# Sequence variants of a minibinder against an HxlR-type helix-turn-helix protein

A phenylalanine on a loop of the target offers its aromatic ring at one edge of a largely helical binding site. The target is an HTH hxlR-type domain-containing protein from Pseudomonadota, and the binder is a 64-residue minibinder with two helices. All structures and binding outcomes described here are computed, and none is measured.

Target sequence: MDVPASNRLADRMQRGDVFAPRCPSREVLKHVTSTWGVLILIGLRGGTLRFSELRRKVAGVSERMLAQTLQQLEGDGLLVRRSYPVVPPHVEYSLTPLGEEAAVRVEALTDWIEDRLPSLVKT

Starting binder sequence: SRLMTDEEIYRALNIEFAEIKKAWVARGKRKGATDEEIQSALDDLEEIKQNLIGAFIIRAKMNQ

The two are predicted to dock like this:
């Protein structure tokens, strides 16, 4: 591995393609770095969750915001929604392989900031 | 301490994003982006920063 995982998000933010007019990857970047997008991606790293389980895991999210954000991430190809043919029916969410890659990098971003916090806030 | 206050999170992300914005301005100019294209990207970075502040505050409380 020639590129440290801790630099991948910053590297993506500095790519020249983010300056192209109407850049689709900048829109996806906004989704995966949105408040609820970050927490949903991290929350699903542990595996498949029902809507209610995810809502409890992502503290403070409203039902409407959770549904909206899940729809955005599904549309980006980062997670899948699965309906089970059972009674009563239920819906589960899980990360795609691309979604897992995104979640790893988003969590690495939070870890990186936390590692630098003592030096940042004492100046 | 691993538990960051809201103010510490705000300051840390403001500091880091100030550096990211400077790098994006410099890179945009080297790649021939227009001033409008660069400003659009900086506006997105500000939105991203504000959203990340919210996420970090919530995550810090979840990890206590």
């Amino acid at each position: 591995m020639d590129v440290p995982a801790s630099n991948r998000l910053a590297d993506r933010m500095q790519r020249g393609d983010v300056f192209a007019p109407r850049c689709p990857s900048r829109e996806v970047l906004k989704h995966v770095t949105s408040t609820w997008g970050v927490l949903i991606l991290i929350g699903l790293r542990g595996g498949t969750l029902r809507f209610s389980e995810l809502r409890r895991k992502v503290a403070g999210v409203s039902e409407r915001m959770l549904a909206q954000t899940l729809q955005q991430l599904e549309g980006d190809g980062l997670l899948v929604r699965r309906s089970y043919p059972v009674v009563p029916p239920h819906v589960e969410y899980s990360l795609t392989p691309l979604g897992e890659e995104a979640a790893v990098r988003v969590e690495a971003l939070t870890d990186w900031i936390e590692d630098r916090l003592p030096s940042l806030v004492k100046t | 301490s691993r538990l960051m206050t809201d103010e510490e999170i705000y300051r840390a992300l403001n500091i880091e994003f100030a550096e990211i914005k400077k790098a994006w301005v410099a890179r945009g100019k080297r790649k021939g982006a227009t001033d409008e294209e660069i400003q659009s990207a900086l506006d997105d970075l500000e939105e991203i920063k504000q959203n990340l502040i919210g996420a970090f505050i919530i995550r810090a409380k979840m990890n206590q």

Each design mutates the best binder so far, called the working design, and is compared with it.

Design 1. Asn63→Lys changes a residue at the end of binder helix 2 that has no steady contact with the target. As a result, predicted affinity increases. Lys63 forms a salt bridge with target Glu114, probably because its long, positive side chain reaches a carboxylate that asparagine cannot. The mutation is kept.

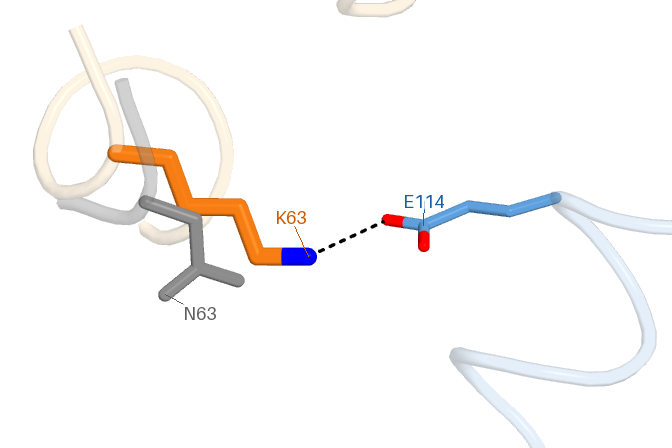
Asn63→Lys is shown with target Glu114, with the old side chain in gray, the new one in orange and the target residue in blue. Each close-up shows one of several predicted models, with close polar atoms joined by dashes; the text follows the consensus of the predictions, so the two can differ.

Design 2. Ile15→Thr alters a helix 1 residue resting on target Leu120, and Glu47→Phe a helix 2 residue grazing target Lys30. Placed in the working design, the pair shifts predicted binding unfavorably and is dropped. Phe47 lies against target Lys30 and binder Asn51 gains a hydrogen bond to target Thr35, but Thr15 scarcely reaches Leu120 and binder Arg11 leaves target Val121. The lost packing along helix 1 may outweigh the gains.

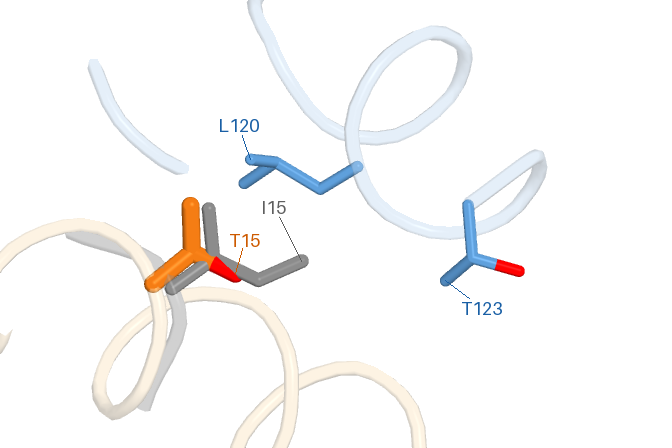
Ile15→Thr is shown with target Leu120 and Thr123.

Design 3. Asp44→Tyr and Phe56→Leu both lie in helix 2. Asp44 forms salt bridges with target Arg26 and Lys30, while Phe56 sits against target Leu109, Thr110 and Ile113. In this model, the pair appears to leave the binder worse at binding, and it is not kept. The binder cannot be placed reliably, so its new contacts are unknown. Loss of the aspartate's charge is a plausible cause, although neither mutation is tested alone.

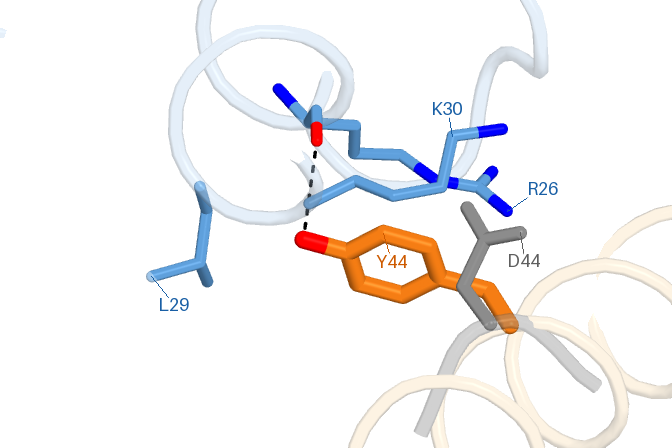
Asp44→Tyr is shown with target Arg26, Leu29 and Lys30.

Design 4. Lys31→Asn changes a helix 1 residue with no steady target partner, and Met62→Ile a helix 2 residue touching target Ala59. Together they are predicted to weaken binding and are discarded. No dependable arrangement of the complex emerges, so contacts cannot explain the result. Both new residues favor helices less than the old ones, which may contribute.

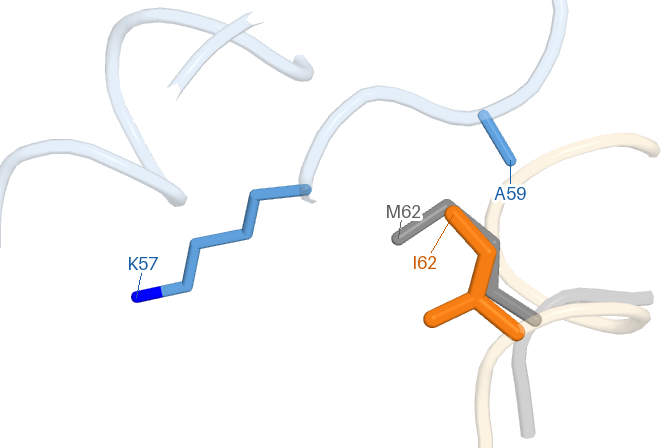
Met62→Ile is shown with target Lys57 and Ala59.

Design 5. Phe56→Tyr adds a hydroxyl to the ring that meets target Leu109, Thr110 and Ile113. Predicted target engagement is greatly reduced, and the working design stands. The binder's position becomes uncertain. A reasonable inference is that this mostly nonpolar patch lacks either the room or a hydrogen-bonding partner for the hydroxyl.

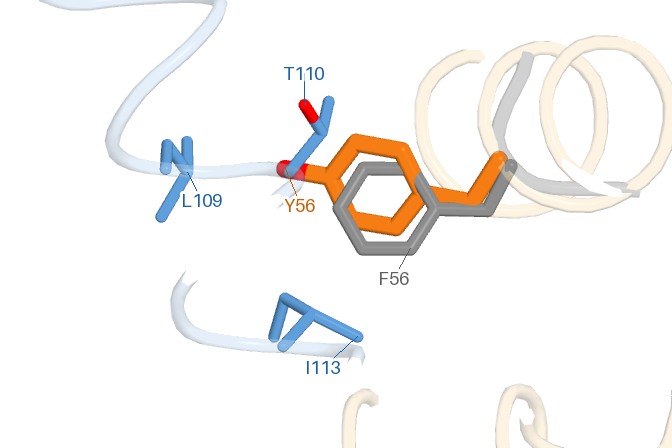
Phe56→Tyr is shown with target Leu109, Thr110 and Ile113.

Design 6. Glu16→Leu replaces a helix 1 residue lying against target Trp112 and Leu120. Computed affinity rises as a result, and the mutation is carried forward. Leu16 keeps the contact with Trp112 and trades Leu120 for target Ile113, while binder Phe56 gains packing against target Glu114 and binder Arg59 loses it against target Thr110. Leucine probably suits these hydrophobic neighbors because it covers them without the cost of stripping water from a charge.

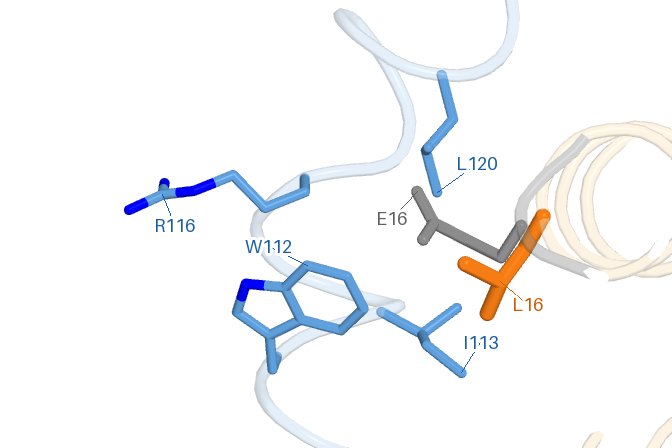
Glu16→Leu is shown with target Trp112, Ile113, Arg116 and Leu120.

Design 7. Glu37→Val changes a helix 2 residue touching target Phe19, the loop phenylalanine, and Phe56→Tyr changes the ring now against target Thr110, Ile113 and Glu114. In the working design, they shift predicted binding sharply for the worse and are rejected. Val37 still touches Phe19, but binder Ala33 and Ile38 no longer do. Tyr56 loses Glu114, and binder Arg59 loses its hydrogen bond to Thr110. Tyrosine was already costly alone, so valine's share is unclear.

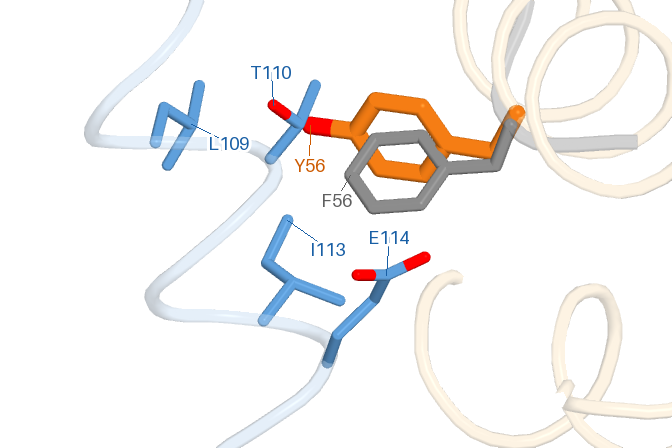
Phe56→Tyr is shown with target Leu109, Thr110, Ile113 and Glu114.

Design 8. Glu8→His alters a helix 1 residue that leans on target Leu117. The modelled binder appears worse at binding, so Glu8 stays. His8 finds no steady partner, and binder Phe56 loses target Glu114, although binder Arg59 regains packing against target Thr110. The ring may be unable to follow the flexible glutamate's path to Leu117.

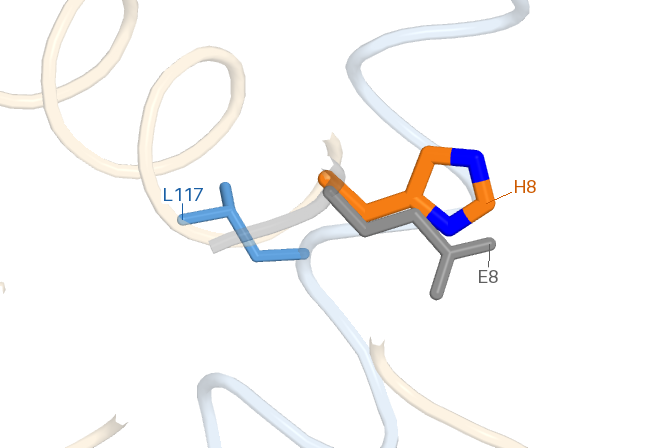
Glu8→His is shown with target Leu117.

Design 9. Asp44→His changes the salt-bridge partner of target Arg26 and Lys30. Asn51→Tyr changes a helix 2 residue that touches target Ser34 and makes a backbone hydrogen bond with target Thr35. The pair is predicted to weaken binding greatly and is set aside. No trustworthy placement of the binder results. Losing the negative charge, crowding position 51 with a ring, or both could be responsible.

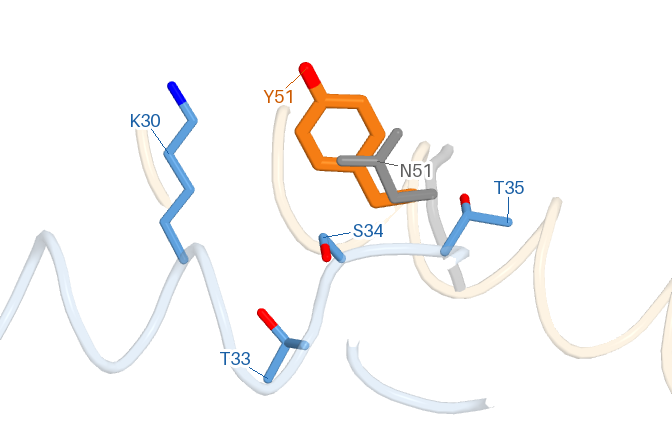
Asn51→Tyr is shown with target Lys30, Thr33, Ser34 and Thr35.

Design 10. Ala12→Glu and Arg27→Asp both lie in helix 1, where Ala12 touches target Leu117 and Leu120 and Arg27 lies against target Phe19. Computed engagement falls far below that of the working design, and neither is kept. Glu12 retains only Leu117, and Asp27 hardly reaches Phe19. Binder Arg11 also loses target Val121, and binder Ile38 loses Phe19. Both mutations put carboxylates beside nonpolar surfaces, a likely penalty at either site.

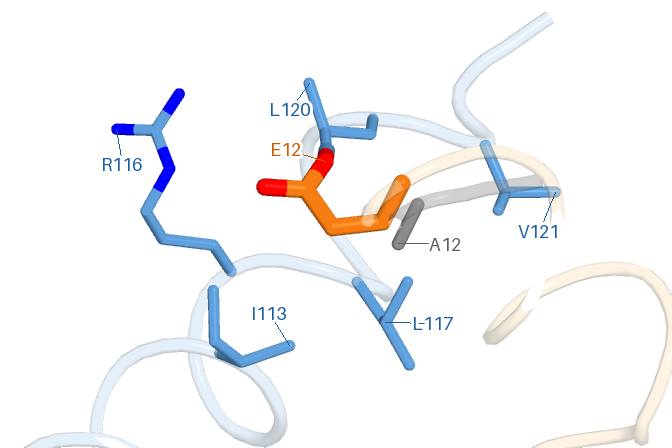
Ala12→Glu is shown with target Ile113, Arg116, Leu117, Leu120 and Val121.

Design 11. Ala41→Gly changes a helix 2 contact with target Phe19, and Phe56→Leu changes the contact with target Thr110, Ile113 and Glu114. As a result of the pair, predicted affinity increases, and both are kept. Leu56 holds all three partners, while Gly41 only brushes target Arg26. Binder Trp24 gains Phe19 as binder Ile38 loses it, and binder Arg59 reaches target Ile42. Removing the methyl may let Phe19 settle against the tryptophan. Leucine's acceptability here also points toward Asp44→Tyr as the liability in design 3.

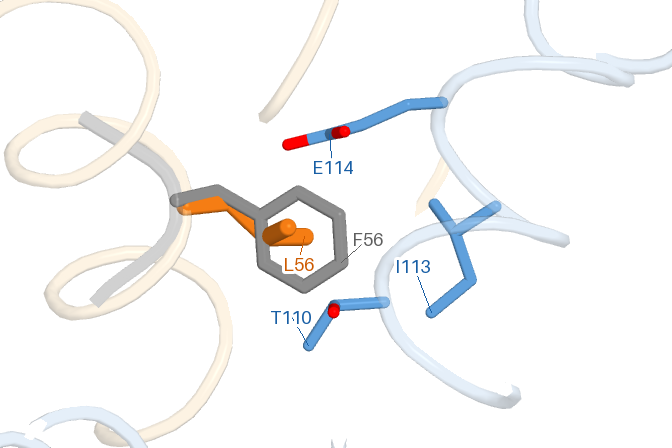
Phe56→Leu is shown with target Thr110, Ile113 and Glu114.

Design 12. Glu37→Leu replaces the glutamate beside target Phe19. Placed in the working design, it shifts predicted binding very unfavorably, so Glu37 stays. Leu37 touches both Phe19 and target Pro21, and these contacts do not explain the loss. The position may need a charged or polar tip, which would also fit the result with valine in design 7.

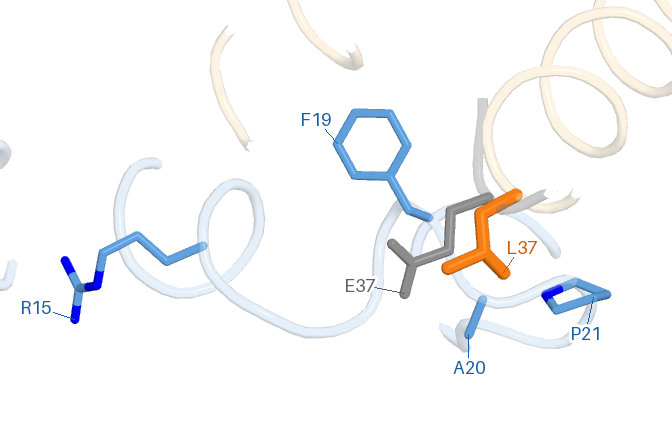
Glu37→Leu is shown with target Arg15, Phe19, Ala20 and Pro21.

Design 13. Glu47→Gln and Gly54→Leu change helix 2 residues that only skim target Lys30 and Thr35, respectively. In this model, the binder appears no better or worse at binding, and the working design stands. Leu54 rests on Thr35, while Gln47 has no steady partner. Both positions may be peripheral, or a small gain may cancel a small loss.

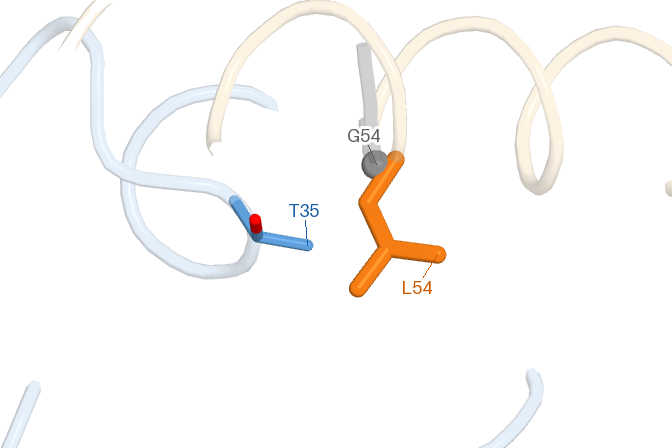
Gly54→Leu is shown with target Thr35.

Design 14. Trp24→Ala replaces the helix 1 ring that touches target Val18 and Phe19. The mutation greatly weakens predicted binding and is rejected. Ala24 makes no steady contact, and binder Arg27, Ala33 and Glu37 all lose Phe19, though binder Ile58 gains target Ala59. The indole apparently holds the target loop where these other residues can reach it.

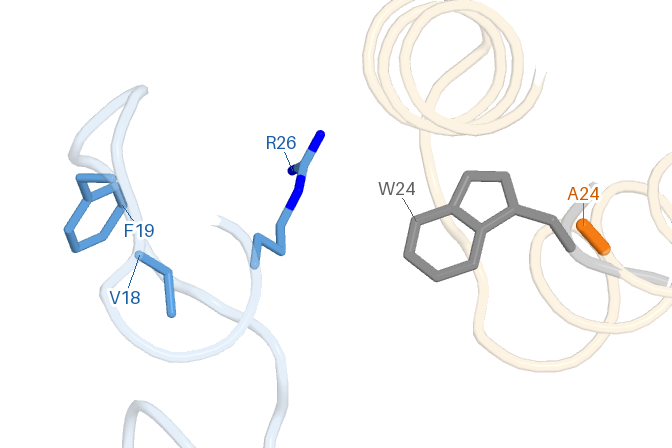
Trp24→Ala is shown with target Val18, Phe19 and Arg26.

Design 15. Arg2→Pro changes a loop residue with no steady target contact, and Asn51→Gly changes the residue that meets target Ser34 and Thr35. Predicted engagement improves, and both enter the working design. Gly51 gives up Ser34 but keeps the backbone hydrogen bond with Thr35. The backbones of binder Leu52 and target Thr33 now share a hydrogen bond, and binder Glu47 settles on target Lys30, although binder Asp44 nears the like charge of target Glu27. Glycine probably permits a closer approach, but a contribution from proline cannot be excluded.

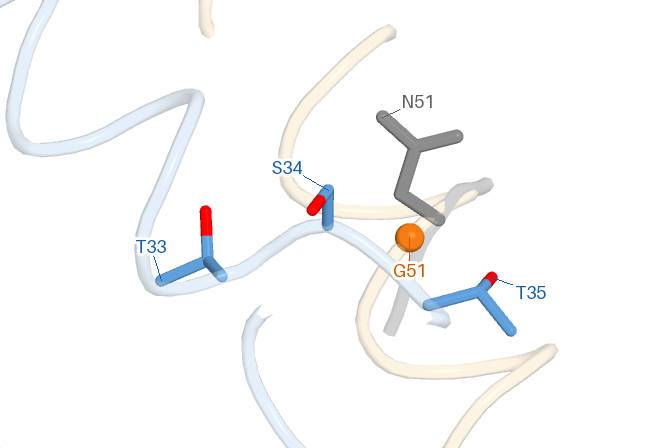
Asn51→Gly is shown with target Thr33, Ser34 and Thr35.

Design 16. Leu52→Met alters a helix 2 residue nestled against target Thr33 and Leu109. Predicted affinity holds, and Leu52 is retained. Methionine keeps both contacts and the backbone hydrogen bond with Thr33, suggesting that either nonpolar side chain fills this space adequately.

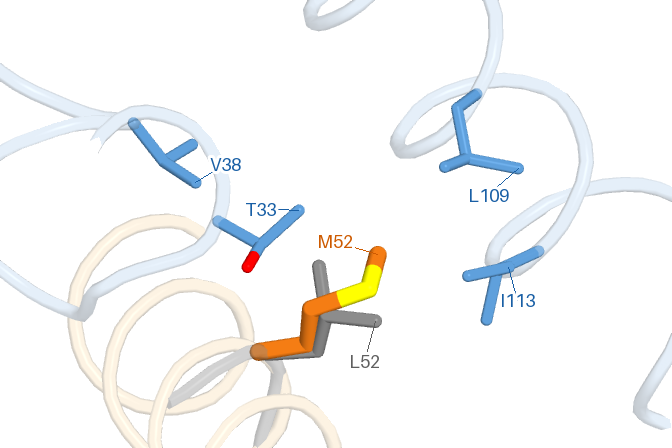
Leu52→Met is shown with target Thr33, Val38, Leu109 and Ile113.

The best binder overall is design 15, which carries Arg2→Pro, Glu16→Leu, Ala41→Gly, Asn51→Gly, Phe56→Leu and Asn63→Lys. It is predicted to bind far better than the starting binder, and its interface is modelled with confidence.

Final binder sequence: SPLMTDEEIYRALNILFAEIKKAWVARGKRKGATDEEIQSGLDDLEEIKQGLIGALIIRAKMKQ

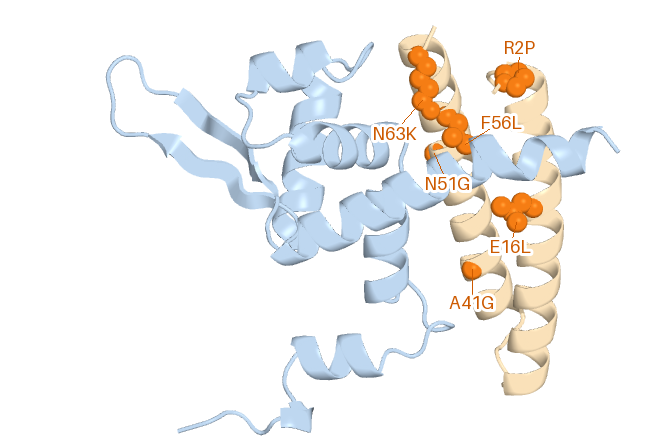
The final complex is shown with the target in pale blue, the binder in pale orange and the side chains that differ from the start as orange spheres.

The predictions favor a binder that surrounds target Phe19, using a large aromatic residue at position 24 supported by Arg27, Ala33 and Glu37. They also favor nonpolar side chains at binder positions 15, 16 and 56, facing the target's C-terminal helical region. In the final complex, Ile15 meets target Val121, Leu16 has shifted to target Leu117, and Leu56 lies against target Thr110, Ile113 and Glu114.

Along helix 2, the favored charges complement the target's: binder Asp44 pairs with target Arg26 and Lys30, binder Arg59 with target Glu107, Asp111 and Glu114, and binder Lys63 with Glu114. Glycine is favored at binder positions 41 and 51, though each is tested only alongside another mutation, and leucine or methionine serves at 52.

The predictions argue most directly against tyrosine at binder position 56, alanine at 24, leucine at 37 and histidine at 8. Paired mutations also suggest avoiding acids at 12 and 27 and rings at 44 and 51. An added hydrophobic contact does not by itself ensure better predicted binding.